Modelling an antibody interface with a ParE-like toxin

The target was a ParE-like toxin from a type II ParDE toxin-antitoxin system of the Pasteurellaceae. Its site combined a strand near the amino terminus, a neighbouring strand and adjacent helices.

Target sequence: MIKVLVSPKVIKLINDYAIQLSKFSGYSETGLNFKKQCFQKIESLILFPERCRQYTNYTDFRELIVGDFLILYRYEEKSKTVYVANMKNAKQKNYKN

The binder was an antibody Fv, with its heavy and light chains each numbered sequentially.

Starting sequences: VH: QVQLVQSGAEVKKPGSSVKVSCKASGGSLFYSPVSWVRQAPGQGLEWMGWILPQTGRKNYAQKFQGRVIITADESSNTAYMELNSLKSEDTAVYYCAKTRNIKLEWIPLSPSLYFNIWGQGTMVTVSS VL: DIVLTQTPLSLPVSLGDQASISCRSSQSFLNSDENSLLHWYLQKPGQSPKLLIYKVSNRASGVPDRFSGSGSGTDFTLKISRVEAEDLGVYFCSQTLGFKTVTFGAGTKLELK

This is the structural model for those sequences.
Amino acid sequence: MIKVLVSPKVIKLINDYAIQLSKFSGYSETGLNFKKQCFQKIESLILFPERCRQYTNYTDFRELIVGDFLILYRYEEKSKTVYVANMKNAKQKNYKN
Amino acid sequence: QVQLVQSGAEVKKPGSSVKVSCKASGGSLFYSPVSWVRQAPGQGLEWMGWILPQTGRKNYAQKFQGRVIITADESSNTAYMELNSLKSEDTAVYYCAKTRNIKLEWIPLSPSLYFNIWGQGTMVTVSS
Amino acid sequence: DIVLTQTPLSLPVSLGDQASISCRSSQSFLNSDENSLLHWYLQKPGQSPKLLIYKVSNRASGVPDRFSGSGSGTDFTLKISRVEAEDLGVYFCSQTLGFKTVTFGAGTKLELK
């Protein structure tokens, strides 16, 4: 069975972005729905860990798209474990190394 | 060791609401699910729902969907269960319960739901 | 939803007896890691429930080795090799469906004859 492990960094980023989205919209529902969408999409990796597009030329990282954001994860087949390691704004495509 | 201390007994009228608190000491409740389980007098255990405070993810038993609100507050290290539109059938002892709190470098999305830490219980009596 | 059926509902014993309590699940999870999601609790009069066995067969901390759990698929058993006075109370089995829901059996009261 596929295990999904989430970095505390990603959890914090999801929470911070949710707050930012609600502040911008003026509605608390915006952030709450964003958090719900993030975790629903992360949960889907239990069944479909390799469905998403690979993130760069030479890494095992894949992109999980939620709105304007990318959740970056890798799948380790030997241990059947997904590692959700990072998150970023999709509009910032000039990725820092 | 983590201990869970619940708020005191409450007597409520039908149609009102109750909010039971569950404060953790000796460790954080933030990193693992907190469940609420009730037991009517002379009856068995009935799971109501859980929250994972770190992510805000929660799930409720179908029976309580729409009437129960489970929340957690990191700063006070406290979880809450609010039950609305009380009926006499809601007379029960309400427990908070959780799996051992482990500080983890990686947070499992699908934590195990067995309860090795229980609060002392809160009697809620609903009577007219 | 999963239904857990415990038998017997009442189990009268003498101290020193073996005791065996059955829990049958309405659904089989043989094809998933969720086969290990069956747990056992003891509730003594006036107390909160206490975890005895988690994931079918693992004893919780401080639980004596006279308690053992076994089973697979839909059929699970809790055994007490020699009942002591401190073992009297109500035993509940519990099963989880992934991380979504929790179900309890109706309980088995272990009591003196």
């Amino acid at each position: 069975m596929i295990k999904v492990l989430v970095s505390p960094k990603v959890i914090k980023l999801i929470n911070d972005y949710a707050i930012q989205l609600s502040k911008f919209s003026g509605y608390s529902e915006t952030g709450l729905n964003f958090k719900k969408q993030c975790f629903q999409k992360i949960e889907s990796l239990i069944l479909f860990p390799e469905r998403c597009r690979q993130y760069t030329n030479y890494t095992d990282f894949r992109e999980l798209i939620v709105g304007d954001f990318l959740i970056l994860y890798r799948y380790e087949e030997k241990s059947k474990t997904v590692y959700v390691a990072n998150m970023k704004n999709a509009k910032q495509k000039n990725y820092k190394n | 060791q983590v201990q869970l201390v619940q708020s005191g007994a409450e007597v409520k009228k039908p149609g009102s609401s109750v909010k039971v608190s569950c404060k953790a000491s000796g460790g954080s409740l933030f990193y693992s699910p907190v469940s609420w389980v009730r037991q009517a007098p002379g009856q068995g255990l009935e799971w109501m729902g859980w929250i994972l405070p770190q992510t805000g993810r929660k799930n409720y038993a179908q029976k309580f969907q729409g009437r129960v609100i489970i929340t957690a507050d990191e700063s006070s290290n406290t979880a809450y269960m609010e039950l609305n539109s009380l009926k006499s059938e809601d007379t029960a002892v309400y427990y908070c319960a959780k799996t051992r709190n482990i500080k983890l470098e990686w947070i499992p999305l699908s934590p195990s739901l067995y309860f090795n830490i229980w609060g002392q219980g809160t009697m809620v009596t609903v009577s007219s | 939803d999963i239904v857990l059926t415990q038998t017997p509902l009442s189990l009268p014993v003498s101290l020193g007896d073996q005791a065996s309590i059955s829990c049958r699940s309405s659904q089989s999870f043989l094809n998933s890691d969720e086969n290990s999601l069956l747990h056992w609790y003891l509730q003594k009069p006036g107390q909160s429930p206490k975890l005895l066995i988690y994931k079918v067969s693992n004893r919780a901390s401080g639980v004596p080795d006279r308690f053992s759990g076994s089973g697979s698929g839909t059929d699970f058993t809790l055994k007490i090799s020699r009942v002591e006075a401190e073992d009297l109370g109500v035993y509940f089995c519990s099963q989880t469906l992934g991380f979504k829901t929790v179900t309890f059996g109706a309980g088995t009261k272990l009591e003196l004859k």

Every structure and binding outcome here came from computation, and none from measurement.

Initially, heavy CDR-H3 lay along target residues Val4 to Pro8, while CDR-H2 faced target Ile11, Phe39 and Glu43. Each candidate was built on the baseline, the best design up to that point, and compared with it.

The first candidate carried heavy Thr55Tyr in CDR-H2, and the predicted result was a loss of binding. Tyrosine kept threonine's packing on target Ile11 and Phe39 and added Val6, but heavy Arg57 left Phe39. The ring may have been too bulky here. The baseline stood.

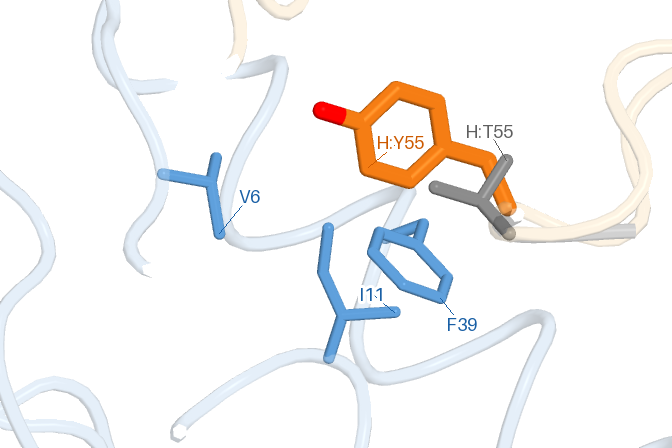
Heavy Thr55Tyr beside target Val6, Ile11 and Phe39, with the old side chain gray, the new one orange and target residues blue. Here and below, any dashes link polar atoms that lie close in one sampled model; some don't hold up in repeat predictions, and the text doesn't count them.

Heavy Pro108Phe, in CDR-H3, pushed predicted binding sharply downward. Proline had packed against target Leu5, whereas the variant could not be placed reliably. Proline restricts backbone rotation and may have held the loop in shape, so it was retained.

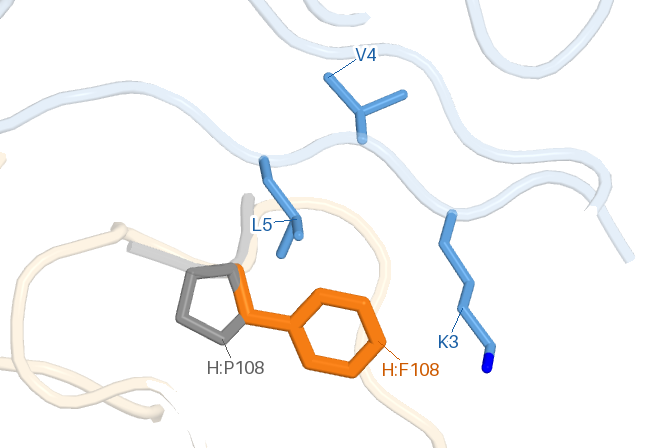
Heavy Pro108Phe near target Lys3, Val4 and Leu5.

Introduced together, heavy Glu105Ala, heavy Leu109Asn and light Asp33Glu greatly impaired predicted binding. No dependable complex emerged. Glu105 and Asp33 had made little or no contact, but Leu109 had packed against target Val4, Ile42 and Glu43. A polar amide in that largely hydrophobic patch was the likeliest cause, though not an isolated one. All were discarded.

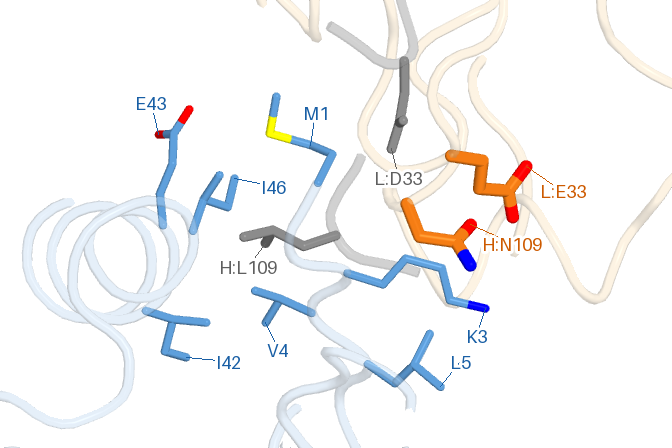
Heavy Leu109Asn and light Asp33Glu, overlaid on the baseline pose, with target residues including Met1, Val4, Ile42 and Glu43.

With heavy Arg57Lys in CDR-H2, the expected result was a large loss of binding. Arginine had packed on target Phe39 and formed a salt bridge with Glu43; lysine left the pose uncertain. Charge alone was apparently insufficient, perhaps because lysine lacks arginine's reach and flat guanidinium group. Arginine stayed.

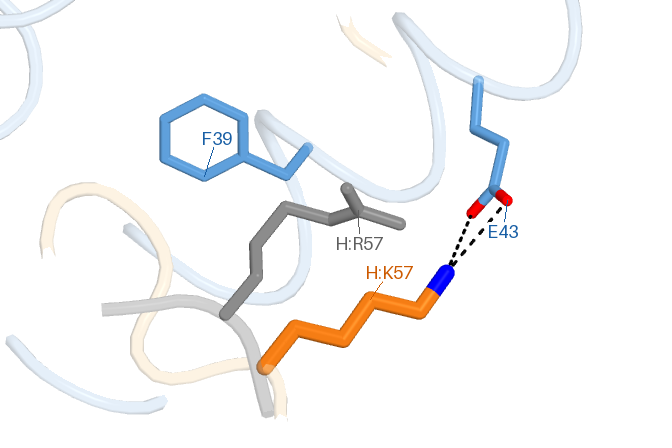
Heavy Arg57Lys beside target Phe39 and Glu43.

Light Ser32Phe, in CDR-L1, moved predicted binding downward. Both side chains only grazed target Met1, so the contacts did not explain the decline. The baseline was unchanged.

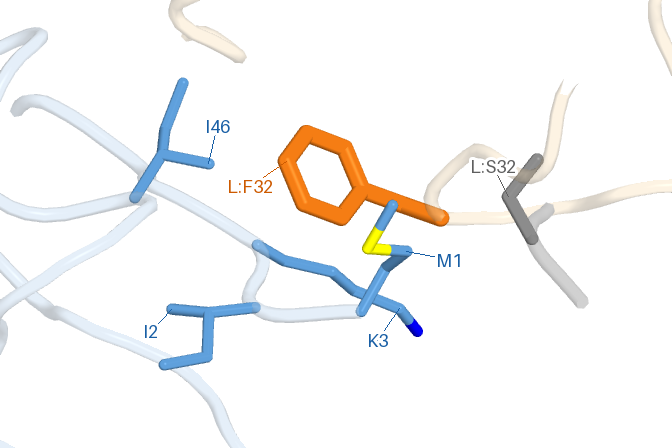
Light Ser32Phe, with the old binder overlaid on the new pose, near target Met1, Ile2, Lys3 and Ile46.

Introduced alone, heavy Leu109Ala severely impaired modelled binding. No trustworthy pose remained. A methyl group presumably could not fill the space leucine had occupied among target Val4, Ile42 and Glu43, and the swap was dropped.

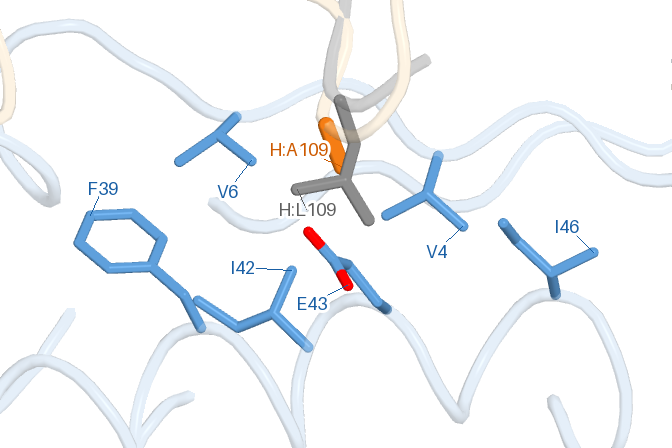
Heavy Leu109Ala among target Val4, Val6, Phe39, Ile42, Glu43 and Ile46.

When the binder took on heavy Ser110Asn in CDR-H3, the predicted result was an improvement in binding. Serine had brushed target Ile46, and asparagine brushed Glu43 as well. The longer polar side chain may have suited this charged border, although such light contact was thin evidence. This candidate became the baseline.

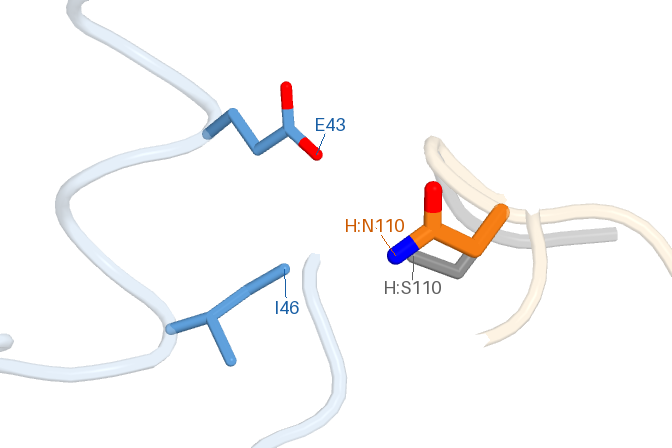
Heavy Ser110Asn beside target Glu43 and Ile46.

Heavy Gln54Ala, in CDR-H2, pushed predicted binding upward. Like glutamine in the baseline, alanine packed on target Ile11 and hydrogen-bonded to Asn15 through its backbone, so the long side chain seemed dispensable. Heavy Tyr31 gained packing on target Pro8, while heavy Arg57 lost it on Phe39. Alanine was carried forward.

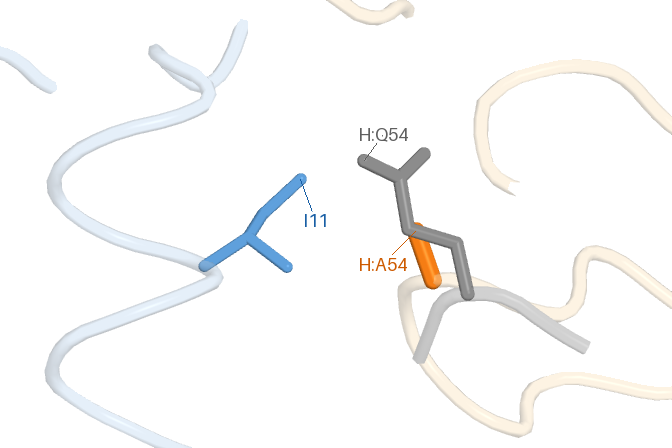
Heavy Gln54Ala beside target Ile11.

In combination, heavy Ala54Gly, Gly56Ser and Leu109Val impaired predicted binding. Glycine lost alanine's hold on target Ile11 and Asn15, while serine gained packing on Lys35 and Lys36. Valine kept the backbone bond to target Val4 and touched Val6, but no longer reached Ile42 or Glu43. Shortening either position 54 or 109 could have been responsible. The baseline stood.

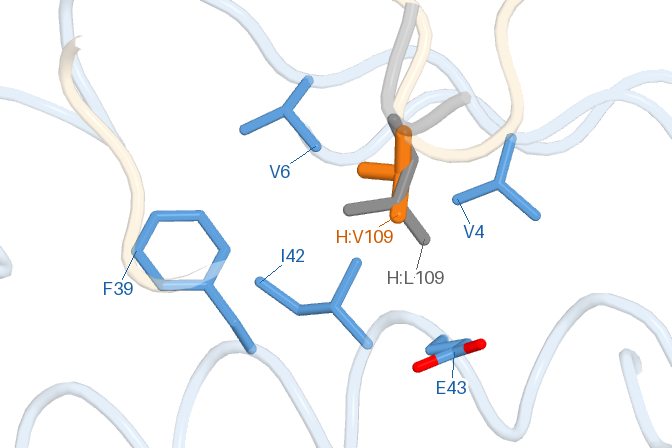
Heavy Leu109Val among target Val4, Val6, Phe39, Ile42 and Glu43.

For heavy Ile107Pro in CDR-H3, the computed result was a large loss of binding. Isoleucine had formed a backbone-to-backbone hydrogen bond with target Val6 and packed on Pro8 and Ile11. Proline only skimmed the strand. Having no amide hydrogen, it probably could not continue the pairing, and it was rejected.

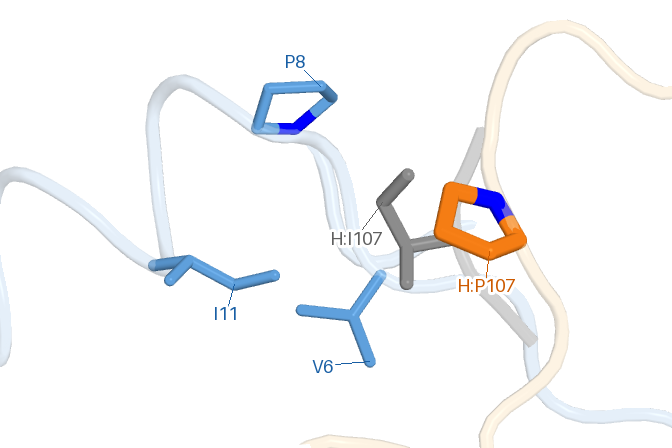
Heavy Ile107Pro near target Val6, Pro8 and Ile11.

Heavy Tyr31Trp in CDR-H1, with heavy Ala54Pro and Leu109Tyr, drove predicted binding far downward. Tryptophan retained tyrosine's packing on target Pro8 and Ile11, while proline lost the backbone bond to Asn15. Tyr109 kept leucine's contacts and added target Val6 and Phe39, possibly crowding the site. Extra contacts did not rescue the combination, and none of it was kept.

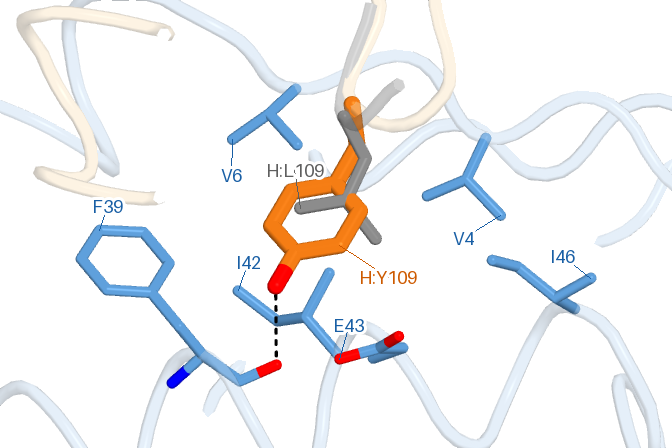
Heavy Leu109Tyr among target Val4, Val6, Phe39, Ile42, Glu43 and Ile46.

Introduced into CDR-H3, heavy Trp106Leu greatly impaired predicted binding. Tryptophan had spanned target Leu5 to Ser7 and Tyr83 to Ala85; leucine reached only Leu5, Ser7 and Tyr83. Heavy Ala54 and Pro108 also lost their contacts. The broad indole seemed necessary to cover both strands, and it stayed.

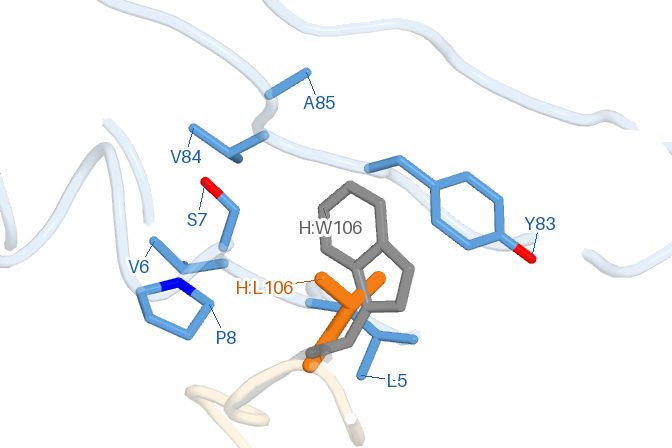
Heavy Trp106Leu against target Leu5 to Pro8 and Tyr83 to Ala85.

With heavy Phe30Tyr, heavy Leu109Ile and light Phe99Gly, the predicted result was an improvement in binding. In CDR-H1, tyrosine hydrogen-bonded to target Asn15, which phenylalanine had only brushed. Isoleucine preserved leucine's contacts and added target Val6 and Phe39. Position 99, in CDR-L3, had no stable contact before or after, but light Lys100 regained a salt bridge with target Glu43. No swap could be credited individually, and all entered the baseline.

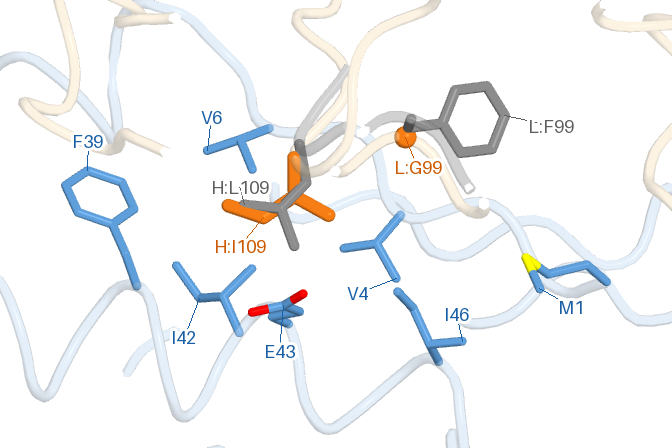
Heavy Leu109Ile and light Phe99Gly with target residues including Val4, Val6, Phe39, Ile42 and Glu43.

Heavy Ala54Val, heavy Thr55Ser and light Glu34Lys sent predicted binding steeply downward. Valine packed on target Ile11 but lost the backbone bond to Asn15. Serine, lacking threonine's methyl, kept Phe39 but lost Ile11. Light position 34, in CDR-L1, stayed clear of the target, which suggested the trouble lay in CDR-H2. The baseline held.

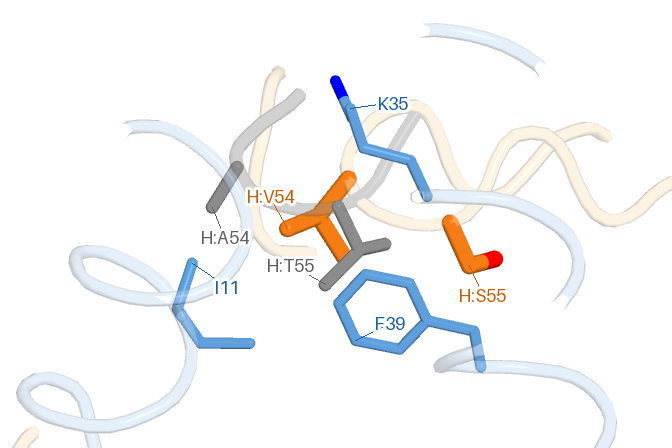
Heavy Thr55Ser and Ala54Val near target Ile11, Lys35 and Phe39.

Introduced by itself, heavy Glu105Gly impaired modelled binding. Glutamate had only grazed target Ser7 and Pro8, and glycine still grazed Pro8. Yet heavy Tyr30, Trp106 and Ile107 lost contact with target Asn15, Val84 and Ile11, respectively, despite gains at heavy Lys103 and Asn110. Glycine may have loosened CDR-H3, and it was not adopted.

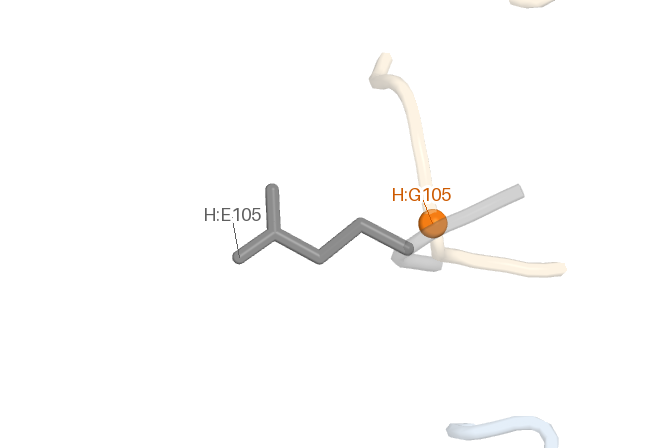
Heavy Glu105Gly, with no target residue close enough to be drawn.

When the binder took on heavy Arg57Lys, heavy Trp106Glu and light Glu34Tyr, the expected result was a large loss of binding. The complex could not be modelled with confidence. Lysine had already done this alone, and glutamate put a charge where tryptophan had covered a mostly nonpolar surface. The light swap's effect was unknown, and all were discarded.

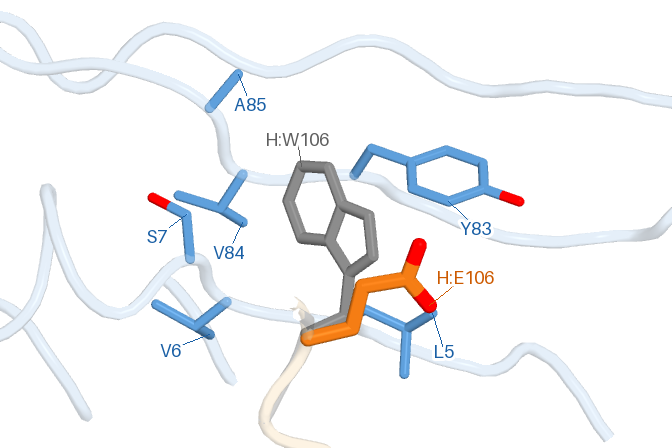
Heavy Trp106Glu near target Leu5 to Ser7 and Tyr83 to Ala85.

Heavy Thr55Asn, heavy Leu104Pro and light Glu34Val pushed predicted binding downward. Asparagine, like serine earlier, kept target Phe39 but lost Ile11. Position 104 in CDR-H3 still only brushed target Pro8, and light position 34 made no lasting contact. Losing threonine's methyl was a plausible but unproven cause. The baseline remained.

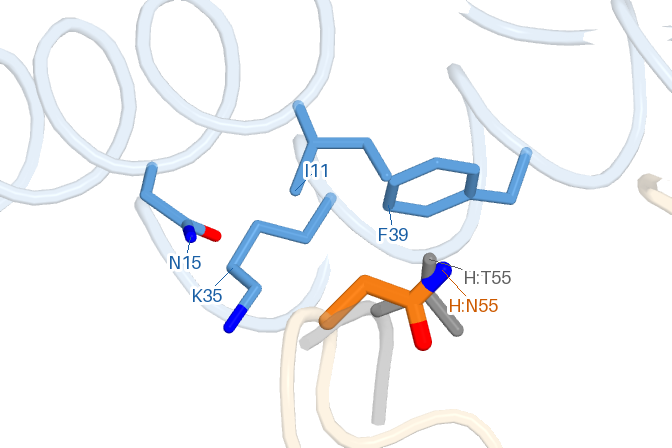
Heavy Thr55Asn near target Ile11, Asn15, Lys35 and Phe39.

The best design therefore combined heavy Phe30Tyr, Gln54Ala, Leu109Ile and Ser110Asn with light Phe99Gly. It was predicted to bind far better than the start, through a confidently modelled interface in which heavy Asn110 hydrogen-bonded to target Glu43.

Final sequences: VH: QVQLVQSGAEVKKPGSSVKVSCKASGGSLYYSPVSWVRQAPGQGLEWMGWILPATGRKNYAQKFQGRVIITADESSNTAYMELNSLKSEDTAVYYCAKTRNIKLEWIPINPSLYFNIWGQGTMVTVSS VL: DIVLTQTPLSLPVSLGDQASISCRSSQSFLNSDENSLLHWYLQKPGQSPKLLIYKVSNRASGVPDRFSGSGSGTDFTLKISRVEAEDLGVYFCSQTLGGKTVTFGAGTKLELK

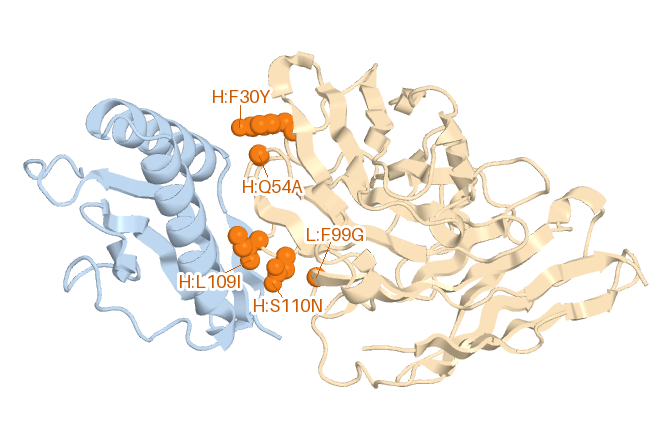
The final complex, with the target pale blue, the binder pale orange and side chains that differ from the start as orange spheres.

For this target, the predictions favored a CDR-H3 whose backbone paired with target Val4 and Val6. Its heavy-chain side chains were a broad aromatic Trp106 across both strands, a hydrophobic Ile107 against target Pro8 and Ile11, a rigid Pro108 against Leu5, and a medium-sized aliphatic residue, leucine or isoleucine, at 109.

Around this core, they favored compact heavy Ala54 and Thr55 beside the helices, and aromatic heavy Tyr31 over target Pro8 and Ile11. Heavy Tyr30 offered target Asn15 a hydrogen bond, while heavy Arg57, heavy Asn110 and light Lys100 gave target Glu43 charged and polar partners. The predictions argued against shrinking heavy 106 or 109, against proline at heavy 107, glycine at 105 and lysine at 57, and against bulky rings at heavy 55, heavy 108 or light 32.